The target was Molybdopterin, from an Erysipelotrichaceae bacterium.

Target sequence: MNKQVICIVCPKGCKVTVSKQDGVYTTTGNACIRGNVYGIQEATEPKRVLTTTVKINGASIPRCPVVSSAPILKDDLFKVISLLEAVELTAPVHINQVICANVLGSGIDMIAAKTMEKKHDL

Starting minibinder sequence: GLDDFIEMIKKHFEVAKKYLPDYDKVSEKDVNALKANFNIVSKLANDKEKALKLFRKMFPDNSDEEYEKAYEKLKKIMEDFLNQ

In silico complex, binder last:
């Protein structure tokens, strides 16, 4: 496994290459031990794209499907789902509309997975 | 943790407050992102029971005093954003 990450621990912004040989993780490109720790953590933490629904008013269906703009840390998924339970939308909602931005400071957004049109009674 | 979550919200609105007067330089995506987060946080700031329930669910290892303090910080963040 070889992965490249940008270390954000300090202003230097080192490009850290994380490698695995014989079950041992090593780094190059880091200026300090904090870049070694950061790089290994970023390269090894499991992530998953989150798909779920949020409450919506004024649409034909009371749930709006939403998806994460990038994989979210697996350990953060429950917290993000919990936050989304507090969300209540009002139609219309457009596909790719931002529902919750920068979840937990991750730089990842939750966005609408489909357009939800406003319901019109006949 | 809980303190980090509240501080992240504070920084988000502090950054937005700094750049909103320069409307021509703020992308439509950034404006829509702010509107989305403002809607969520303003509802929580106006409903203490909902906010505390959420904080307990997201961060279960805090004291009741810490949850109360977090809610008061959330209210102050929204008050400061709206007043300047």
């Amino acid at each position: 496994m070889n992965k490249q990450v940008i270390c954000i621990v300090c202003p230097k912004g080192c490009k850290v290459t994380v490698s695995k040989q014989d079950g041992v993780y090593t780094t190059t490109g880091n200026a300090c031990i904090r870049g070694n720790v950061y790089g290994i953590q970023e390269a090894t933490e499991p992530k998953r794209v989150l798909t779920t629904t949020v409450k919506i008013n004024g649409a034909s269906i009371p749930r709006c499907p939403v998806v994460s703009s990038a994989p979210i840390l697996k350990d953060d998924l429950f917290k993000v789902i919990s936050l989304l339970e507090a969300v209540e939308l009002t139609a219309p909602v457009h596909i790719n509309q931002v529902i919750c931005a920068n979840v937990l400071g991750s730089g990842i957004d939750m966005i609408a997975a489909k357009t939800m049109e406003k319901k019109h009674d006949l | 943790g809980l303190d980090d979550f509240i501080e992240m919200i504070k920084k988000h609105f502090e950054v937005a407050k700094k750049y909103l007067p320069d409307y021509d330089k703020v992308s439509e995506k950034d404006v829509n992102a702010l509107k989305a987060n403002f809607n969520i946080v303003s509802k929580l700031a106006n409903d203490k029971e909902k906010a505390l329930k959420l904080f307990r669910k997201m961060f279960p290892d805090n004291s009741d005093e810490e949850y109360e303090k977090a809610y008061e910080k959330l209210k102050k963040i929204m008050e400061d954003f709206l007043n300047q």

All structures and binding outcomes described here were computed predictions, not experimental measurements.

## Trial 1

With H12E+N32Q+K50L, binding was expected to increase relative to the starting design. Binder His12 and Asn32 had made no lasting contacts. Glu12 now hydrogen-bonded to target Asn102, while the longer Gln32 lay against target Gln97 and Val98 and hydrogen-bonded to the latter's backbone. Leu50, like the lysine before it, touched target Ala86.

Elsewhere, binder Phe5, Leu44 and Lys53 gained contacts, while Lys43 and Leu54 lost some. The new hydrogen bonds plausibly helped, though no substitution was tested alone. All three were carried forward as the running best.

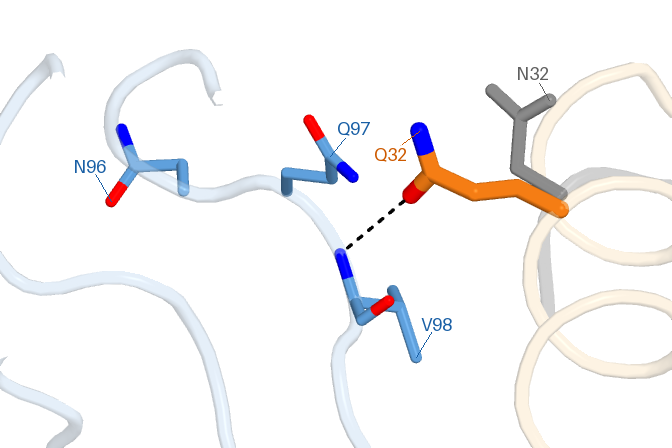
N32Q beside target Asn96, Gln97 and Val98, with the old side chain gray, the new one orange and target residues blue. Here and below, any dashes link polar atoms that lie close in one sampled model; the description keeps to bonds found in a majority of the models.

## Trial 2

In the K29R+L54I+K76Q variant, the binder's predicted hold was far weaker. Binder Lys29 had grazed target Asp109, Leu54 had rested against target Glu85, and Lys76 had lacked a steady partner. The variant could not be placed reliably, and these modest contacts did not explain why.

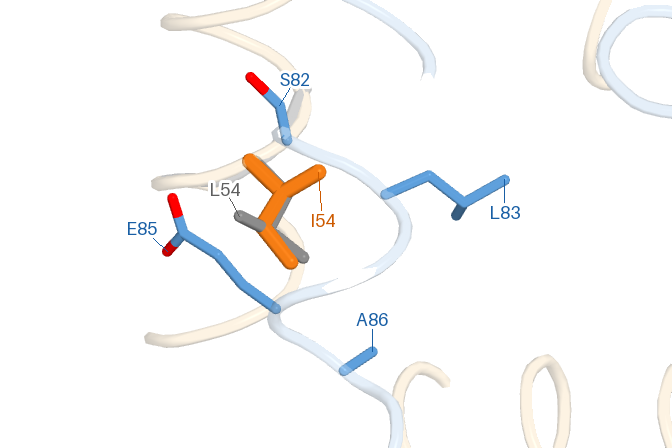
L54I overlaid on the earlier pose, near target Glu85 and Ala86.

## Trial 3

I40V+K43M+L54M greatly weakened modelled binding, leaving no dependable pose. Valine shortened binder Ile40, which had nestled against target Val87 and Cys100. Methionines replaced Lys43, the salt-bridge partner of target Glu88, and Leu54, beside target Glu85. Losing nonpolar bulk and a charge pair together may have been too costly.

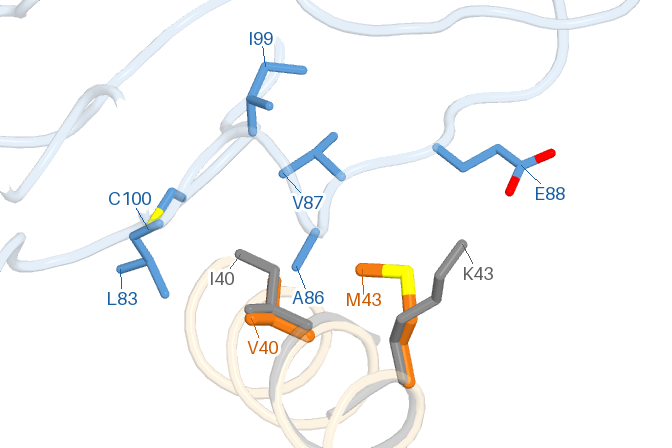
I40V+K43M overlaid on the earlier pose, near target Val87, Glu88 and Cys100.

## Trial 4

The prediction for M8Y+Q32M+K57I was a large setback, with the binder's placement uncertain. A bulky ring replaced flexible binder Met8, which had lain on target Leu104 and Gly105. The other substitutions removed the Gln32 amide beside target Val98 and the Lys57 charge paired with target Glu85, polar roles that hydrophobic side chains were unlikely to fill.

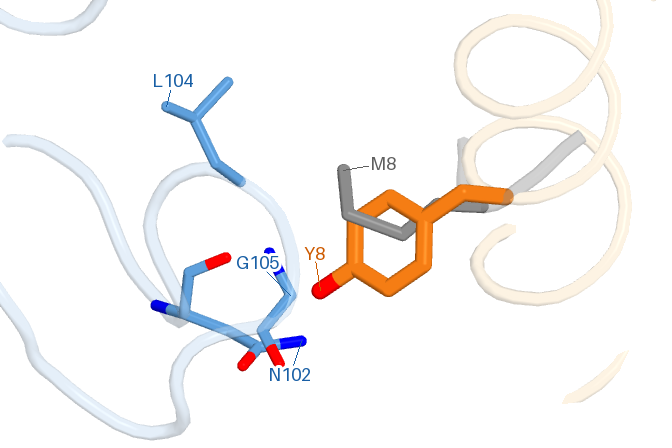
M8Y overlaid on the earlier pose, near target Leu104 and Gly105.

## Trial 5

Modelling placed L44D+L50M+K53E far below the running best. Binder Leu44 and Leu50 had both touched target Ala86, and Lys53 had paired with target Glu85. No trustworthy pose emerged, but the new carboxylates could have been unwelcome, one facing a methyl group and the other a like charge.

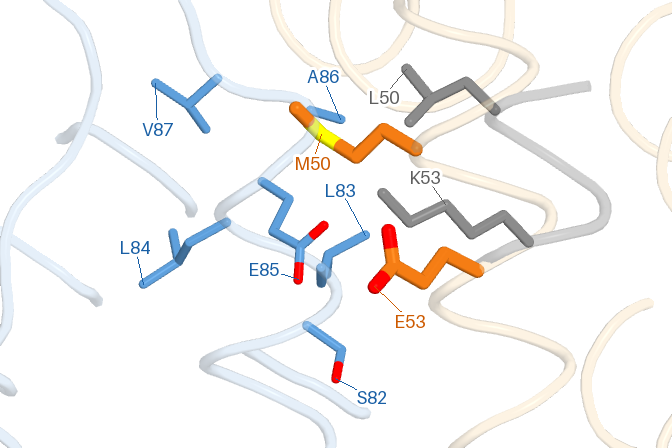
L50M+K53E overlaid on the earlier pose, near target Glu85 and Ala86.

## Trial 6

E12W+L50P+L54M+F59Y was predicted to impair binding severely. Binder Trp12 touched target Asn102 without the former hydrogen bond, and Pro50 lost contact with target Ala86. Residue 54 moved from target Glu85 to Leu83, while Tyr59 stayed on target Lys79. Binder Lys53 lost its salt bridge and Lys57 left target Phe78, perhaps because proline disturbed helix 3.

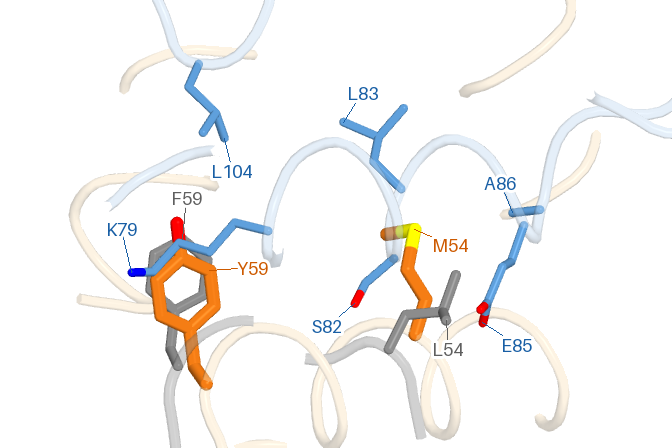
L54M+F59Y near target Lys79, Leu83 and Glu85.

## Trial 7

With F5Y+M8K+I40V, binding was expected to decrease relative to the running best. Binder Tyr5 kept the contact with target Leu104 but lost target Leu83. Lys8 traded methionine's packing for a hydrogen bond to the target Leu104 backbone. Val40 only brushed target Val87 and no longer reached Cys100, and binder Ala36 lost target Val98. Thinner nonpolar packing apparently outweighed the added bond.

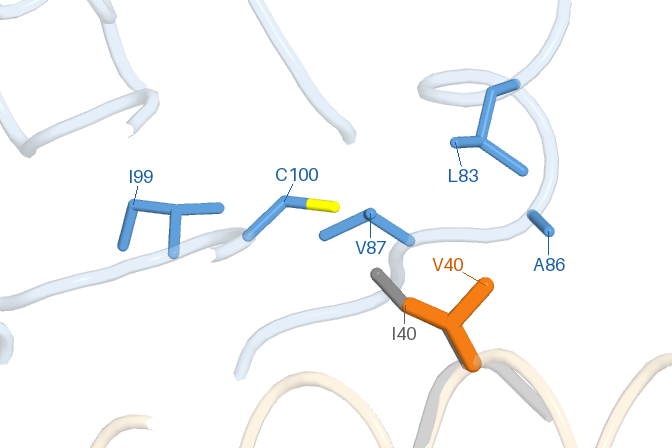
I40V near target Leu83, Ala86, Val87 and Cys100.

## Trial 8

In the F5L+Q32V+N37M variant, the computed hold on the target was much weaker, with no clear binding mode. Binder Phe5 had spanned target Leu83 and Leu104, while Gln32 and Asn37 had hydrogen-bonded to the target backbone at Val98 and Ala101. Exposed backbone suits amide partners, so removing both may have compounded the loss of the ring.

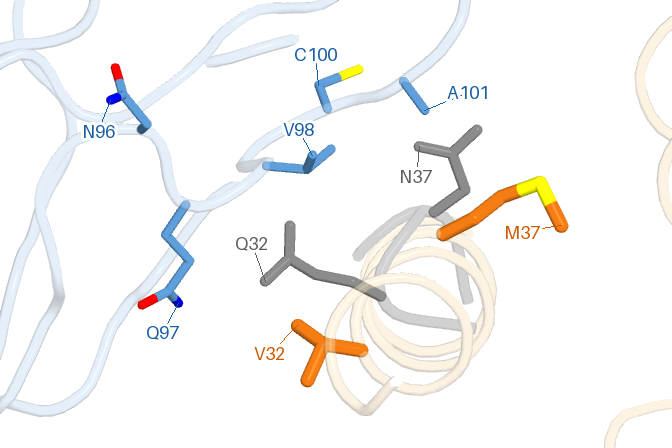
Q32V+N37M overlaid on the earlier pose, near target Val98 and Ala101.

## Trial 9

D3S+K29R+L54I+E79S strengthened predicted binding. Binder Arg29 formed a salt bridge with target Asp109, which lysine had only grazed; arginine's long reach and broad charged tip suit a carboxylate. Ile54 kept the contact with target Glu85 and added target Ala86, which binder Leu50 relinquished. Binder positions 3 and 79 had no steady contacts before or after.

This variant became the running best. K29R+L54I had also appeared in trial 2, so the accompanying substitutions mattered: K76Q may have hurt there, or the serines helped here.

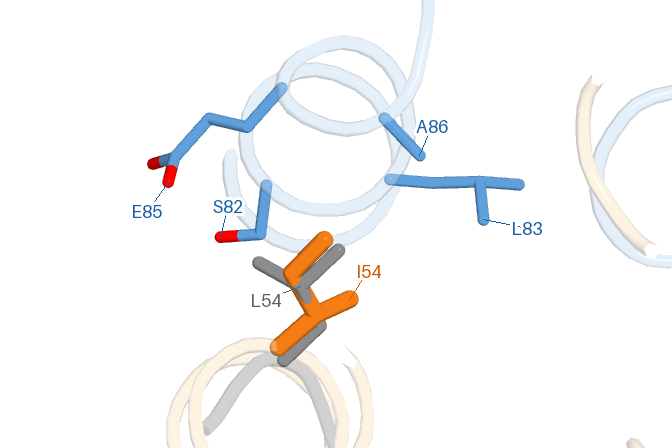
L54I near target Ser82, Leu83, Glu85 and Ala86.

## Trial 10

For A33F+A36I+M58Y, the computed result was a major setback. Binder Ala33 had skimmed target Val98 and Ala101, Ala36 had sat against target Val98 and Ile99, and Met58 against target Lys79 and Leu83. All three grew, suggesting crowding, although no reliable pose was available to confirm it.

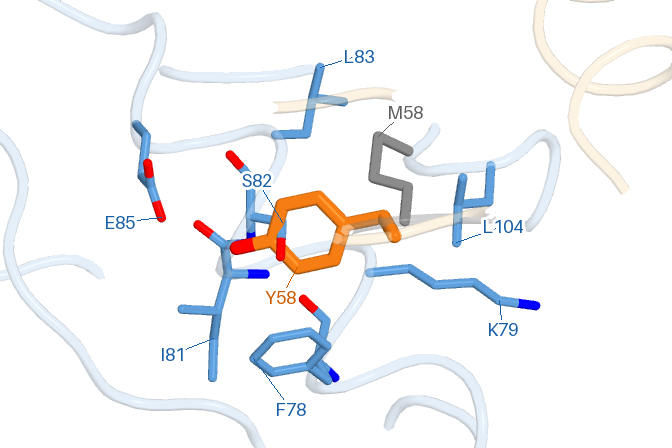
M58Y overlaid on the earlier pose, near target Lys79 and Leu83.

## Trial 11

Modelling put P21K+K53R+M78F about level with the running best, and it was not carried forward. Binder positions 21 and 78 remained without steady contacts. Arg53 only skimmed target Glu85, so the salt bridge made by Lys53 seemed dispensable here, perhaps because binder Lys57 also paired with that glutamate.

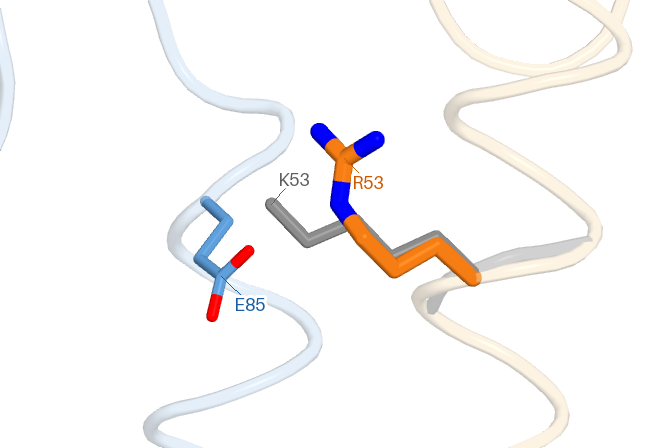
K53R beside target Glu85.

## Trial 12

With M8E+A33R+A36V+K57E, binding was expected to fall sharply. The binder shifted, bringing Arg33 onto target Val9 and Val36 onto target Ile8, Val9 and Tyr38. Glu8 and Glu57 lost their predecessors' contacts, and the polar links to target Asn102, Asp109 and Val98 disappeared. Repulsion from target Glu85, a charge beside target Leu104 and crowding at the former alanines could each have contributed.

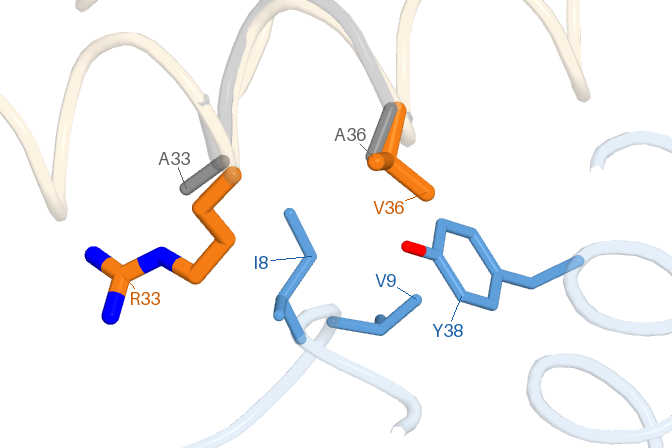
A33R+A36V near target Ile8, Val9 and Tyr38, with the old binder overlaid on the new pose.

## Trial 13

In the E12H+N37T+L44T+I54V variant, the predicted hold was far weaker and the pose unresolved. Binder Glu12 and Asn37 had hydrogen-bonded to target Asn102 and Ala101, while Leu44 and Ile54 had covered target Ala86. Histidine had made no steady contact in the starting design, and the other, shorter replacements may have failed to reach their partners.

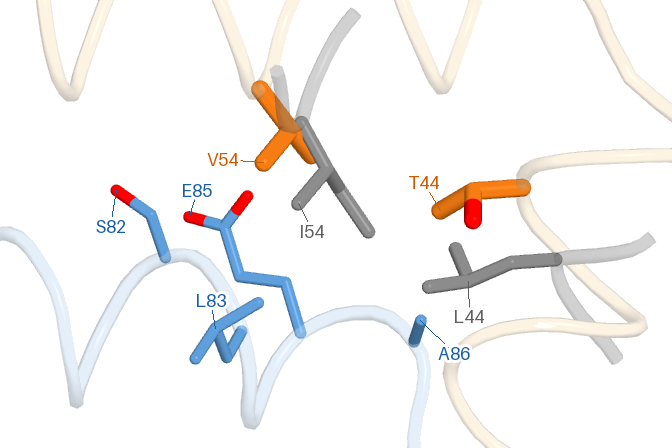
L44T+I54V near target Leu83, Glu85 and Ala86.

## Trial 14

R29K+L44W+I54L+K57T greatly weakened computed binding. Binder Lys29 lost the salt bridge to target Asp109. Thr57 still touched target Phe78, but neither it nor Lys53 paired with target Glu85. Trp44 moved to target Leu83 and Leu54 to target Ser82, while binder Leu50 regained target Ala86 and Lys43 left it. The rearranged packing apparently could not offset the lost charge pairs.

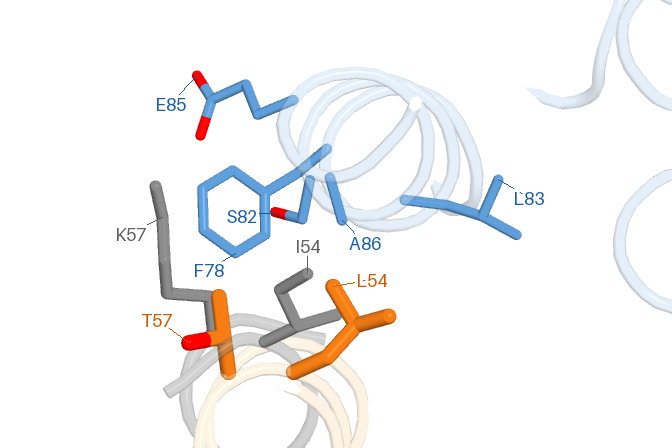
I54L+K57T near target Phe78, Ser82 and Glu85.

## Trial 15

F5Y+Q32K+A36I+K43E amounted to a large predicted setback, without a credible pose. Binder Glu43 reversed the charge that had paired with target Glu88, inviting repulsion. Lys32 and Ile36 may have disrupted the close fit along target Val98, and Tyr5 added a hydroxyl to a ring that had faced target Leu83 and Leu104.

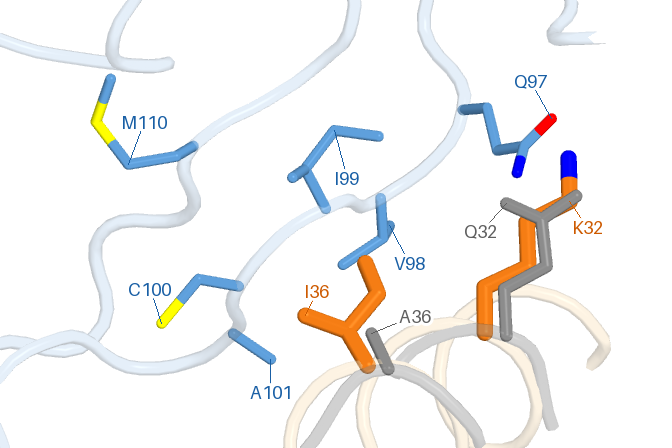
Q32K+A36I overlaid on the earlier pose, near target Gln97, Val98 and Ile99.

## Trial 16

Modelling placed N37I+I40W+K43S+K53L far below the running best, with no convincing placement. Tryptophan was possibly too large for the space binder Ile40 had filled against target Val87 and Cys100. The other substitutions removed the amide beside target Ala101 and the positive charges facing target Glu88 and Glu85.

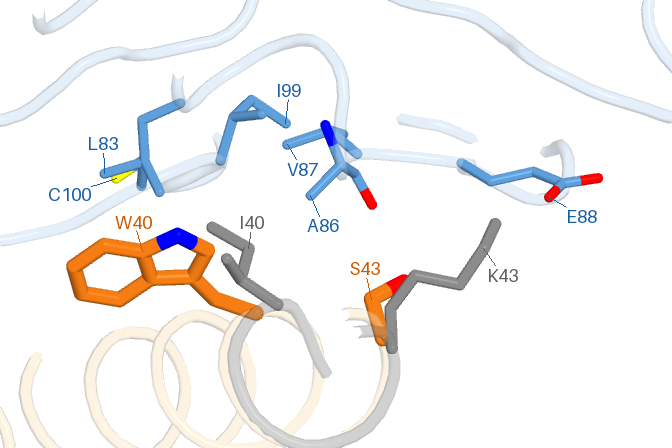
I40W+K43S overlaid on the earlier pose, near target Val87, Glu88 and Cys100.

## The final design

The best design overall came from trial 9 and carried D3S+H12E+K29R+N32Q+K50L+L54I+E79S. It was predicted to bind far better than the start, with a confidently modelled interface.

Final sequence: GLSDFIEMIKKEFEVAKKYLPDYDKVSERDVQALKANFNIVSKLANDKELALKIFRKMFPDNSDEEYEKAYEKLKKIMSDFLNQ

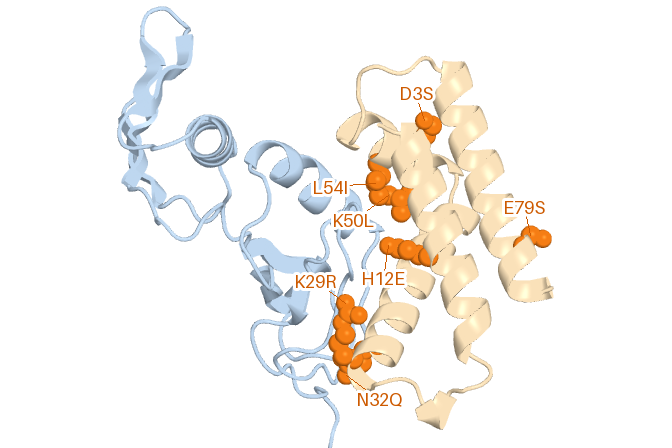
The final complex, with the target pale blue, the binder pale orange and side chains that differ from the start as orange spheres.

Because substitutions always came in groups, preferences at single positions remained inferences. The predictions favored fitted nonpolar side chains on the binder: Phe5 and Met8 on target Leu104, Ile40 on target Val87 and Cys100, Leu44 and Ile54 on target Ala86, and Met58 and Phe59 on target Lys79, with small alanines at 33 and 36.

They also favored binder amides at 32 and 37 for the target backbone, Glu12 for target Asn102, and positive charges facing the target's acids: Arg29 for Asp109, Lys43 for Glu88 and Lys57 for Glu85, with the Lys53 salt bridge seemingly less important. They disfavored variants that removed these amides, put acids at binder positions 43, 44, 53 or 57, enlarged the two alanines, resized Ile40 or placed proline in helix 3.